# Editing a minibinder against IstB

The target is the bacterial IS21-like element helper ATPase IstB.

Target sequence: MLNEQTFEKLYAMKLNGMANAFKEQMMQPDMNELSFEERFAFLVDQHWTWKEDRRMKTLLRNAKLKENACIEDIDYKSPRGINKSLILSLSSCDWIKNAQNIIITGPTGVGKTYLACAMANRVCRMGYSSLYKRSPRLFQETTVARADGSYPKLMNKLAKAKVLIIDDFCITPMKDTERRDLLEVIEDRHGLCSTIISTQIPMKNWFEAIGDPTLADAILDRLIHNAHKINLKGESMRKIRSSLTKKNKSEK

Starting binder: MTLAEANVAFMRMMLRFVERRVRRGMPRRSRRFLIEVFEFYNEVHGERNPEIRRIYRRLMRLLRS

Here is the predicted structure of the unmutated complex.
């Protein structure tokens, strides 16, 4: 009766985590050995934790990650050139605080996108926003945004994400408008936010793929400056995953 | 006090409670409840705070013993 009125008020105040914790706490006789202040702190901390969990889930949802990947699931035993010490140091997210970029290169299907998404997943769990874009689709979005008047909104979104992932970088030659859009994003981010570049295109070929020498210099100077570089080698991870999926499905 | 320090202070209070209750015999239902509570705490806060991860590991050793 009194407890029911308390639950109703907590839910009405949108204190769902606290209300649920109160229900659970009342079913645990051992919790009565805590003082009132300690039981109350438990309720507050349960609600705080519930709120933080929802915030992390929102960051992950808004990131639009291509793969559901975790740093904890990275296979270091495969000879792909993944330096475990480097990945663990990057997992602290100090590179984000220093606005440093990460460049991931390597052959098609070697796990570049998986690694980038695992890093972004970690970034969101550390409380930072992230945003995933494939390079060709990003430029389609800027073209549409110019046509429908949403260009300033899109460019602001790209500039403000604490970590922006650009996947398949330089996979197709850039048009002049695309070079200028990219430079504007990178300019606004330089020294403030971090960018992860993931591509099969070797860095030595990026200048030619971008085109215009002046814009290519400006773009690359900002992307590569103080960047952490990860070059992956070896057998395609897509081939390995496909084999595992075929085994599971063949039983149906 | 920062929010991170407050989270650690709460976890330390809970560690002291669990240490006392386990020595006196904690029922299986209460152990299971607290395991779920601290798994969730570590999932949410442990990534940002090594001290929470350390206290979490001590709590799990006690609750699963």
């Amino acid at each position: 009766m009194l407890n029911e009125q308390t639950f109703e008020k907590l839910y009405a105040m949108k204190l769902n985590g606290m209300a649920n914790a109160f229900k659970e706490q009342m079913m645990q006789p051992d919790m009565n050995e805590l003082s009132f202040e300690e039981r109350f702190a438990f309720l507050v901390d349960q609600h705080w934790t519930w709120k933080e969990d929802r915030r992390m889930k929102t960051l992950l949802r808004n990131a639009k990650l291509k793969e559901n990947a975790c740093i904890e699931d990275i296979d270091y035993k495969s000879p792909r050139g993944i330096n475990k010490s480097l990945i663990l140091s990057l997992s602290s997210c100090d590179w984000i605080k220093n606005a440093q970029n990460i460049i991931i290169t390597g052959p098609t299907g070697v796990g570049k996108t998986y690694l980038a998404c695992a890093m972004a997943n970690r970034v969101c769990r550390m409380g930072y926003s992230s945003l995933y874009k494939r390079s060709p689709r990003l430029f389609q979005e800027t073209t549409v945004a110019r046509a429908d008047g949403s260009y300033p909104k899109l460019m602001n979104k790209l500039a403000k994400a604490k970590v922006l992932i650009i996947d398949d970088f330089c996979i197709t030659p850039m048009k002049d408008t695309e070079r200028r859009d990219l430079l504007e994003v990178i300019e606004d981010r330089h020294g403030l936010c971090s960018t992860i570049i993931s591509t099969q295109i070797p860095m030595k070929n990026w200048f030619e793929a971008i085109g215009d020498p002046t814009l290519a210099d400006a773009i690359l100077d900002r992307l590569i400056h103080n960047a952490h570089k990860i070059n992956l080698k070896g057998e395609s991870m897509r081939k390995i995953r496909s084999s595992l999926t075929k085994k599971n499905k063949s039983e149906k | 006090m920062t929010l991170a320090e407050a989270n650690v202070a709460f976890m330390r209070m809970m560690l002291r409670f669990v240490e006392r209750r386990v020595r006196r015999g904690m029922p299986r239902r209460s152990r299971r409840f607290l395991i779920e509570v601290f798994e969730f705490y570590n999932e949410v806060h442990g990534e940002r705070n090594p001290e929470i991860r350390r206290i979490y590991r001590r709590l799990m050793r006690l609750l699963r013993s």

Every effect reported here comes from a computer model's assessment of the interface, so structures and outcomes alike are predicted, not measured.

## F17R and M26K

Problem: What happens with arginine at position 17 in the binder's first helix and lysine at 26 in its loop?

Solution: Computed binding goes down sharply. Phe17 originally rests against the target's Asp30 and Leu34, while Met26 only grazes Asp30. The variant cannot be placed reliably. Lost aromatic packing is a plausible cause, though the two edits cannot be separated.

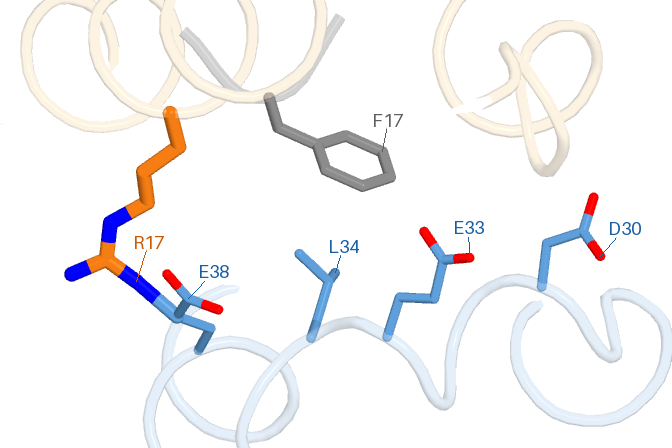
F17R near target Asp30, Glu33, Leu34 and Glu38, with the old side chain gray, the new one orange and target residues blue. Dashes in these pictures mark polar contacts in a single prediction; a bond that most other predictions lack is treated as absent in the text.

## P27L

Problem: Does replacing the binder's loop proline with leucine matter?

Solution: Computed binding stays about level. Leu27 sits more fully against target Asp30, and nearby residues gain contacts, but binder Arg21 and Arg24 each lose a salt bridge. Gains and losses may cancel. The starting design remains the current lead.

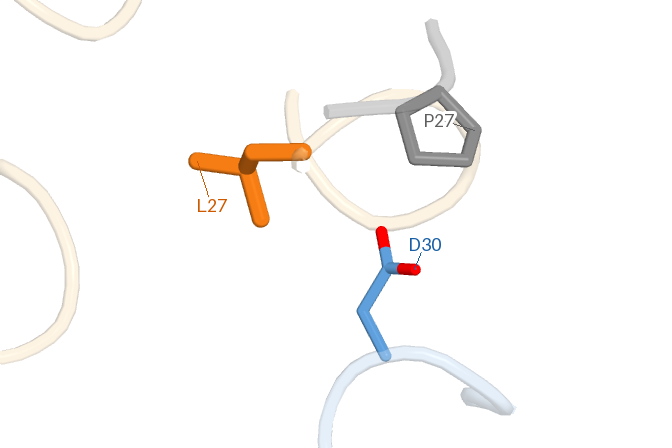
P27L beside target Asp30, with the old binder laid onto the new pose.

## E47G

Problem: What if Glu47, in the binder's second helix, becomes glycine?

Solution: Predicted binding hardly moves, and the edit is not kept. Salt bridges to target Arg122 and Arg125 give way to a backbone hydrogen bond with Arg122. Glu47 also lies near the target's negative Glu72, so relief from repulsion may offset the lost attraction.

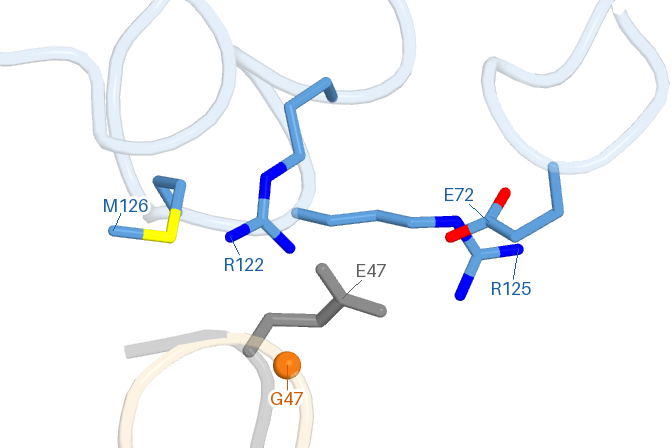
E47G with target Glu72, Arg122, Arg125 and Met126.

## V44F

Problem: How does the second helix respond to phenylalanine in place of Val44?

Solution: This variant is predicted to bind far more weakly. Val44 nestles among target Thr49, Glu52, Asp53 and Met56. With phenylalanine, no dependable binding arrangement emerges, perhaps because the ring is too large for that space.

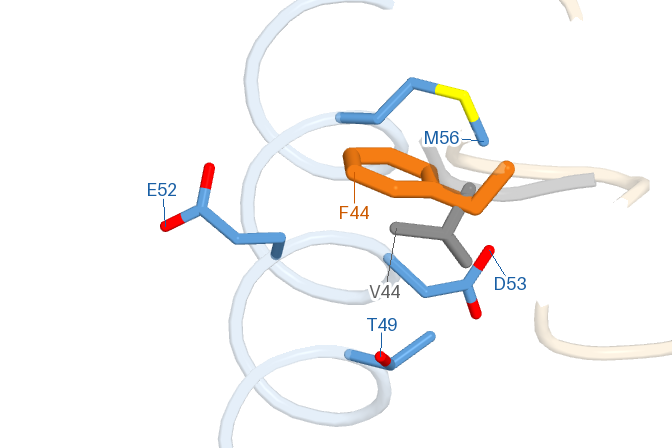
V44F among target Thr49, Glu52, Asp53 and Met56.

## R21K and F33V

Problem: What comes of pairing R21K in the first helix with F33V in the second?

Solution: The pair is predicted to diminish binding greatly. Binder Arg21 forms salt bridges with target Asp30 and Glu33, and Phe33 lies against target Glu24, Gln28 and Phe42. Lysine keeps the charge but lacks arginine's forked tip, while valine offers much less surface than a ring. Either could matter, and the variant's position is too uncertain to say more.

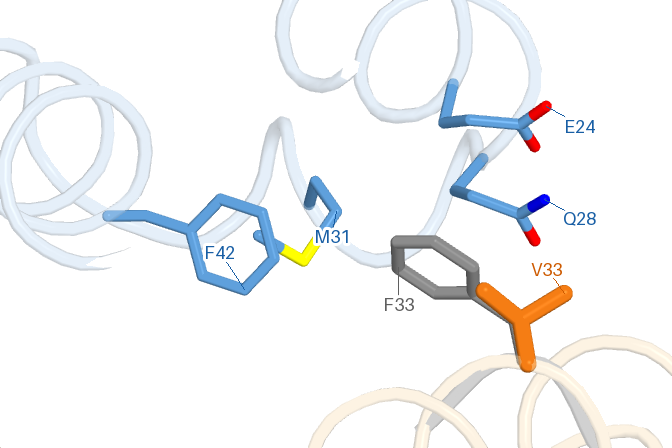
F33V laid onto the earlier design's pose, with target Glu24, Gln28, Met31 and Phe42.

## R24E

Problem: What does reversing the charge of Arg24 in the binder's first helix do?

Solution: Computed binding goes down. The salt bridge to target Glu33 disappears, and the new glutamate finds no lasting partner. Binder Arg21 also loses its bridge to Glu33, suggesting that a negative charge unsettles pairing with this acidic patch.

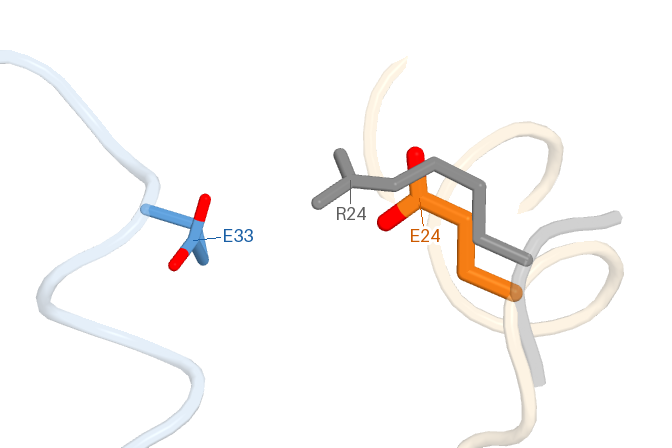
R24E beside target Glu33.

## F33W

Problem: How does tryptophan compare with phenylalanine at binder position 33?

Solution: F33W is predicted to boost binding, and this variant becomes the current lead. Trp33 keeps the contacts with target Glu24, Gln28 and Phe42 and extends to Gln25 and Met31. Binder Leu34 also meets Phe42. The larger ring system probably covers this partly polar, partly greasy surface more completely.

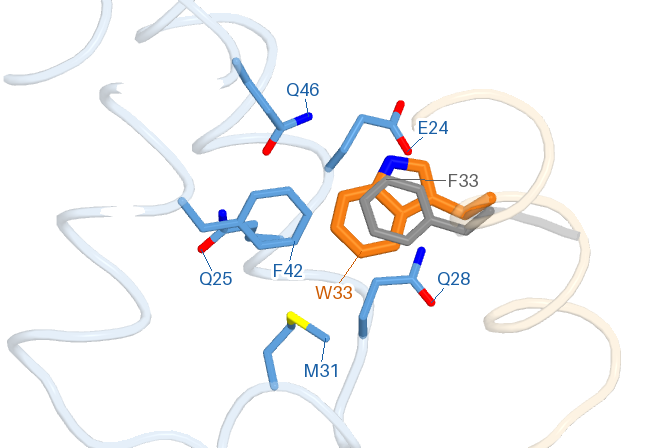
F33W with target Glu24, Gln25, Gln28, Met31 and Phe42.

## L3V and R21Y

Problem: What follows from two edits in the first helix, L3V and R21Y?

Solution: Computed binding goes down steeply. Val3 still touches target Trp48, as leucine does. Tyr21 lies against target Asp30 and Glu33 but cannot form arginine's salt bridges, and binder Phe17 loses contact with Asp30. The missing charge is a likely contributor, although L3V may share the blame.

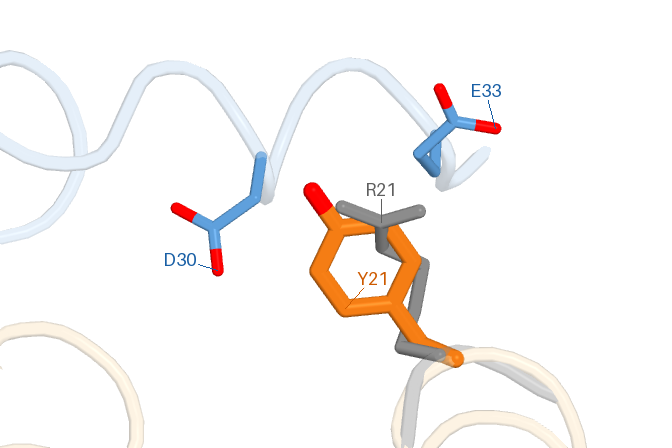
R21Y beside target Asp30 and Glu33.

## E43D

Problem: Does shortening Glu43 to aspartate in the binder's second helix make a difference?

Solution: Predicted binding is essentially unchanged. Neither acid holds a consistent target contact in this background, which may explain the indifference. Binder Glu47 gains packing against target Arg122, but the current lead stands.

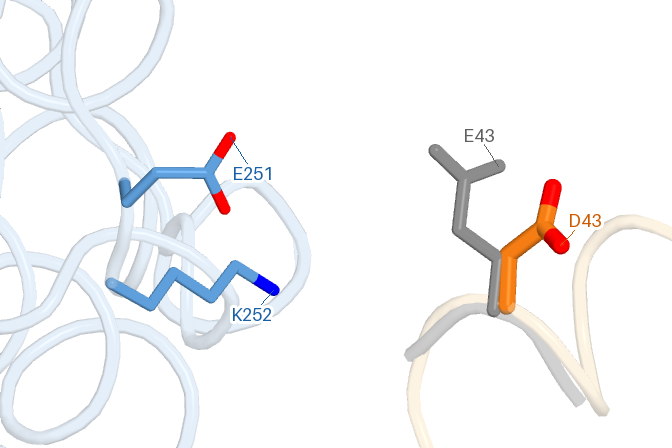
E43D with target Glu251 and Lys252.

## E43Y and E47L

Problem: What if the binder's Glu43 and Glu47 become tyrosine and leucine?

Solution: The variant is predicted to bind more tightly, and both edits join Trp33 in the current lead. Previously unengaged, position 43 now leans on target Arg125 and makes a backbone hydrogen bond to it. Leu47 trades salt bridges for packing against target Arg122 and Arg125, and removes a negative charge near target Glu72. Arginine's long side chain offers surface as well as charge, which may suit both new residues.

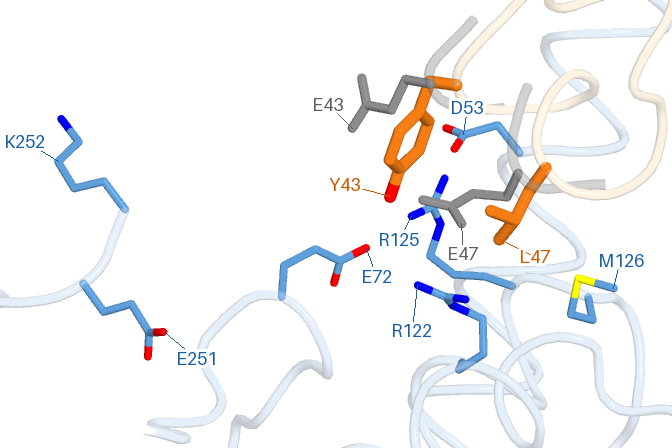
E43Y and E47L with target Asp53, Glu72, Arg122, Arg125 and Met126.

## V37P and Y43E

Problem: How does the second helix fare with proline at 37 and glutamate back at 43?

Solution: A large drop in computed binding follows. Val37 sits against target Phe42, whereas proline only skims Phe42 and Gln46. Glu43 gives up tyrosine's hold on target Arg125. Proline lacks the backbone hydrogen that helices rely on and may distort this one, but its effect is not isolated.

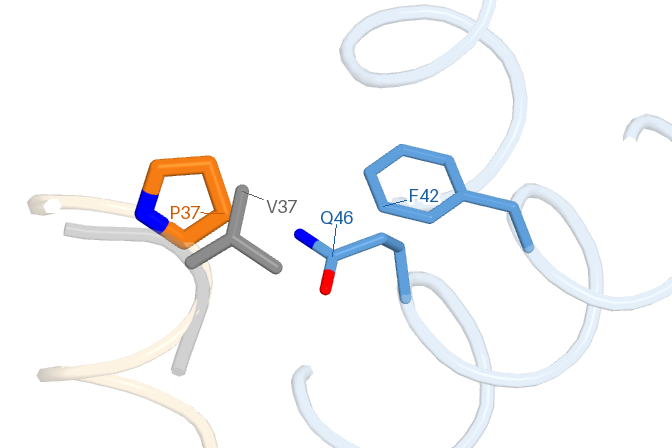
V37P near target Phe42 and Gln46.

## F10V

Problem: What is the effect of swapping Phe10 for valine in the binder's first helix?

Solution: Computed binding holds steady. Val10 retains the contacts with target Phe42 and Asp45 and adds Ala41, while a few contacts shift elsewhere. A smaller hydrophobic group seems sufficient here, though the current lead keeps Phe10.

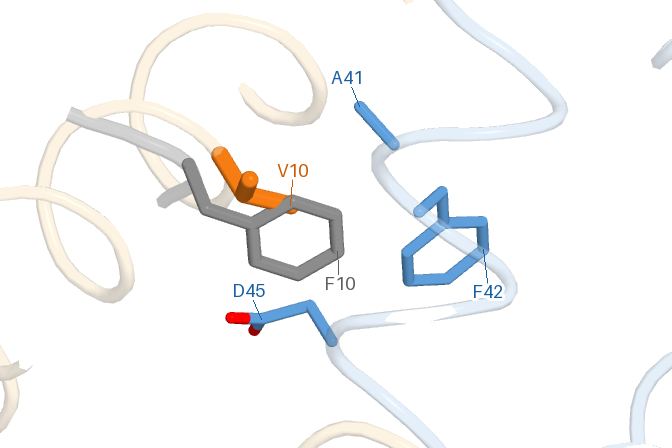
F10V with target Ala41, Phe42 and Asp45.

## Y41H and Y43T

Problem: What happens when two tyrosines of the second helix become histidine and threonine?

Solution: The variant is predicted to bind about as well, and is not carried forward. Tyr41 hydrogen bonds to target Asp45 and rests on Thr49, but histidine merely brushes them. Thr43 loses the contact with target Arg125. The contacts do not explain why these losses cost so little.

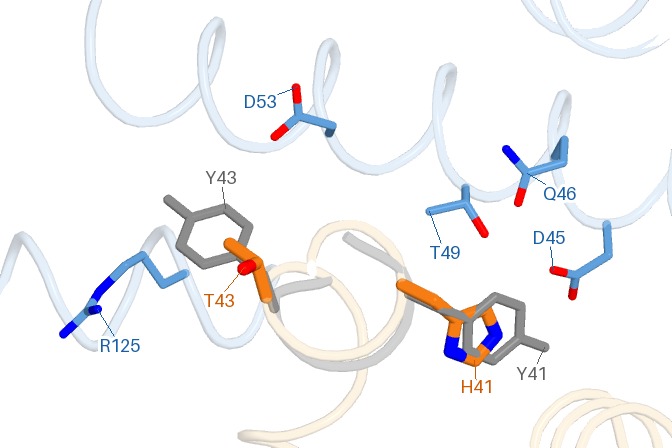
Y41H and Y43T with target Asp45, Gln46, Thr49, Asp53 and Arg125.

## L47G

Problem: What does glycine do at binder position 47 when it replaces leucine?

Solution: L47G is predicted to diminish binding. Packing against target Arg122 and Arg125 is replaced by a backbone hydrogen bond to Arg122. Since glycine roughly matches glutamate in the starting design, this suggests that leucine's nonpolar surface supplies at least part of the gain from E43Y and E47L.

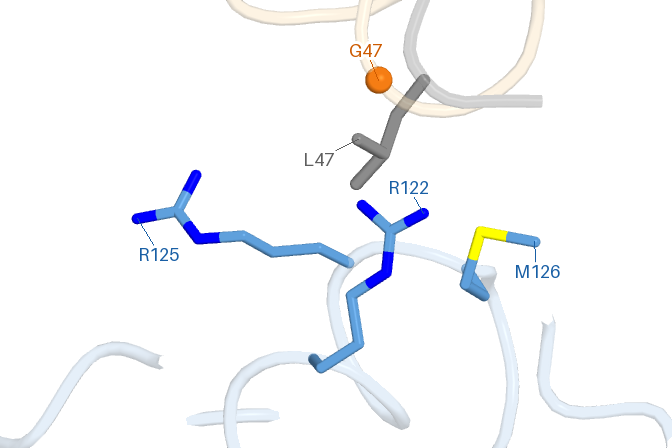
L47G with target Arg122, Arg125 and Met126.

## P27S and W33Y

Problem: How do serine at loop position 27 and tyrosine at 33 behave together?

Solution: There is little change in computed binding, so the current lead stays. Tyr33 loses tryptophan's reach to target Gln25 and Met31 but hydrogen bonds to Gln46. Ser27 forms hydrogen bonds with target Asp30, which proline scarcely reaches. These polar contacts may compensate for the smaller ring.

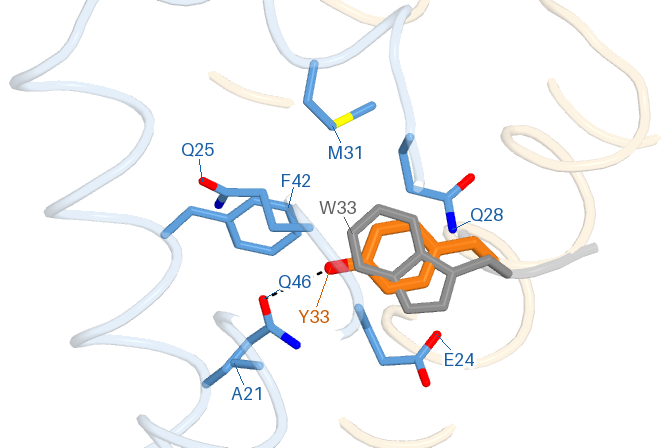
W33Y with target Glu24, Gln25, Gln28, Met31, Phe42 and Gln46.

## R21F

Problem: What if the binder's Arg21 alone changes to phenylalanine?

Solution: Computed binding goes down. The ring still touches target Glu33, but the salt bridges to Asp30 and Glu33 are gone. This single edit supports the inference that packing cannot replace arginine's charged, hydrogen-bonding tip.

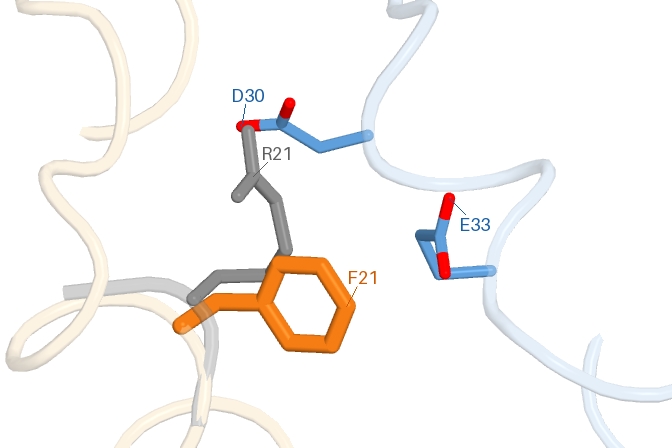
R21F beside target Asp30 and Glu33.

## The design with F33W, E43Y and E47L

The best design overall carries these three edits. It is predicted to bind far more tightly than the start, with a confidently modelled interface.

Final binder: MTLAEANVAFMRMMLRFVERRVRRGMPRRSRRWLIEVFEFYNYVHGLRNPEIRRIYRRLMRLLRS

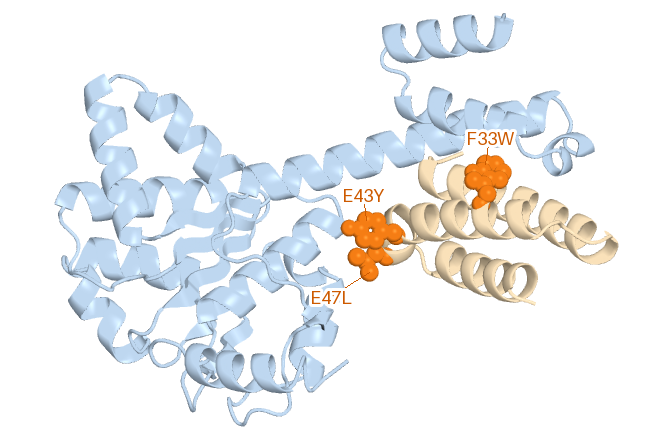
The final complex, with the target pale blue, the binder pale orange and the side chains from F33W, E43Y and E47L as orange spheres.

## What IstB wants from a binder

On the binder's first helix, the predictions favor arginines at 21 and 24, facing the acidic patch of target Asp30 and Glu33. Phe17 appears worth keeping, although it is only changed alongside another edit. Position 10 accepts either phenylalanine or valine against target Phe42.

On the second helix, they favor a large aromatic at 33, with tryptophan best supported, compact valine at 44, and leucine at 47 against target Arg122 and Arg125. The binder's tyrosines at 41 and 43 seem more negotiable, as does loop position 27.

The predictions argue against an acid at 24, an aromatic at 21 or 44, and trimming Leu47 to glycine. Paired edits also caution against arginine at 17, a small side chain at 33 and proline at 37.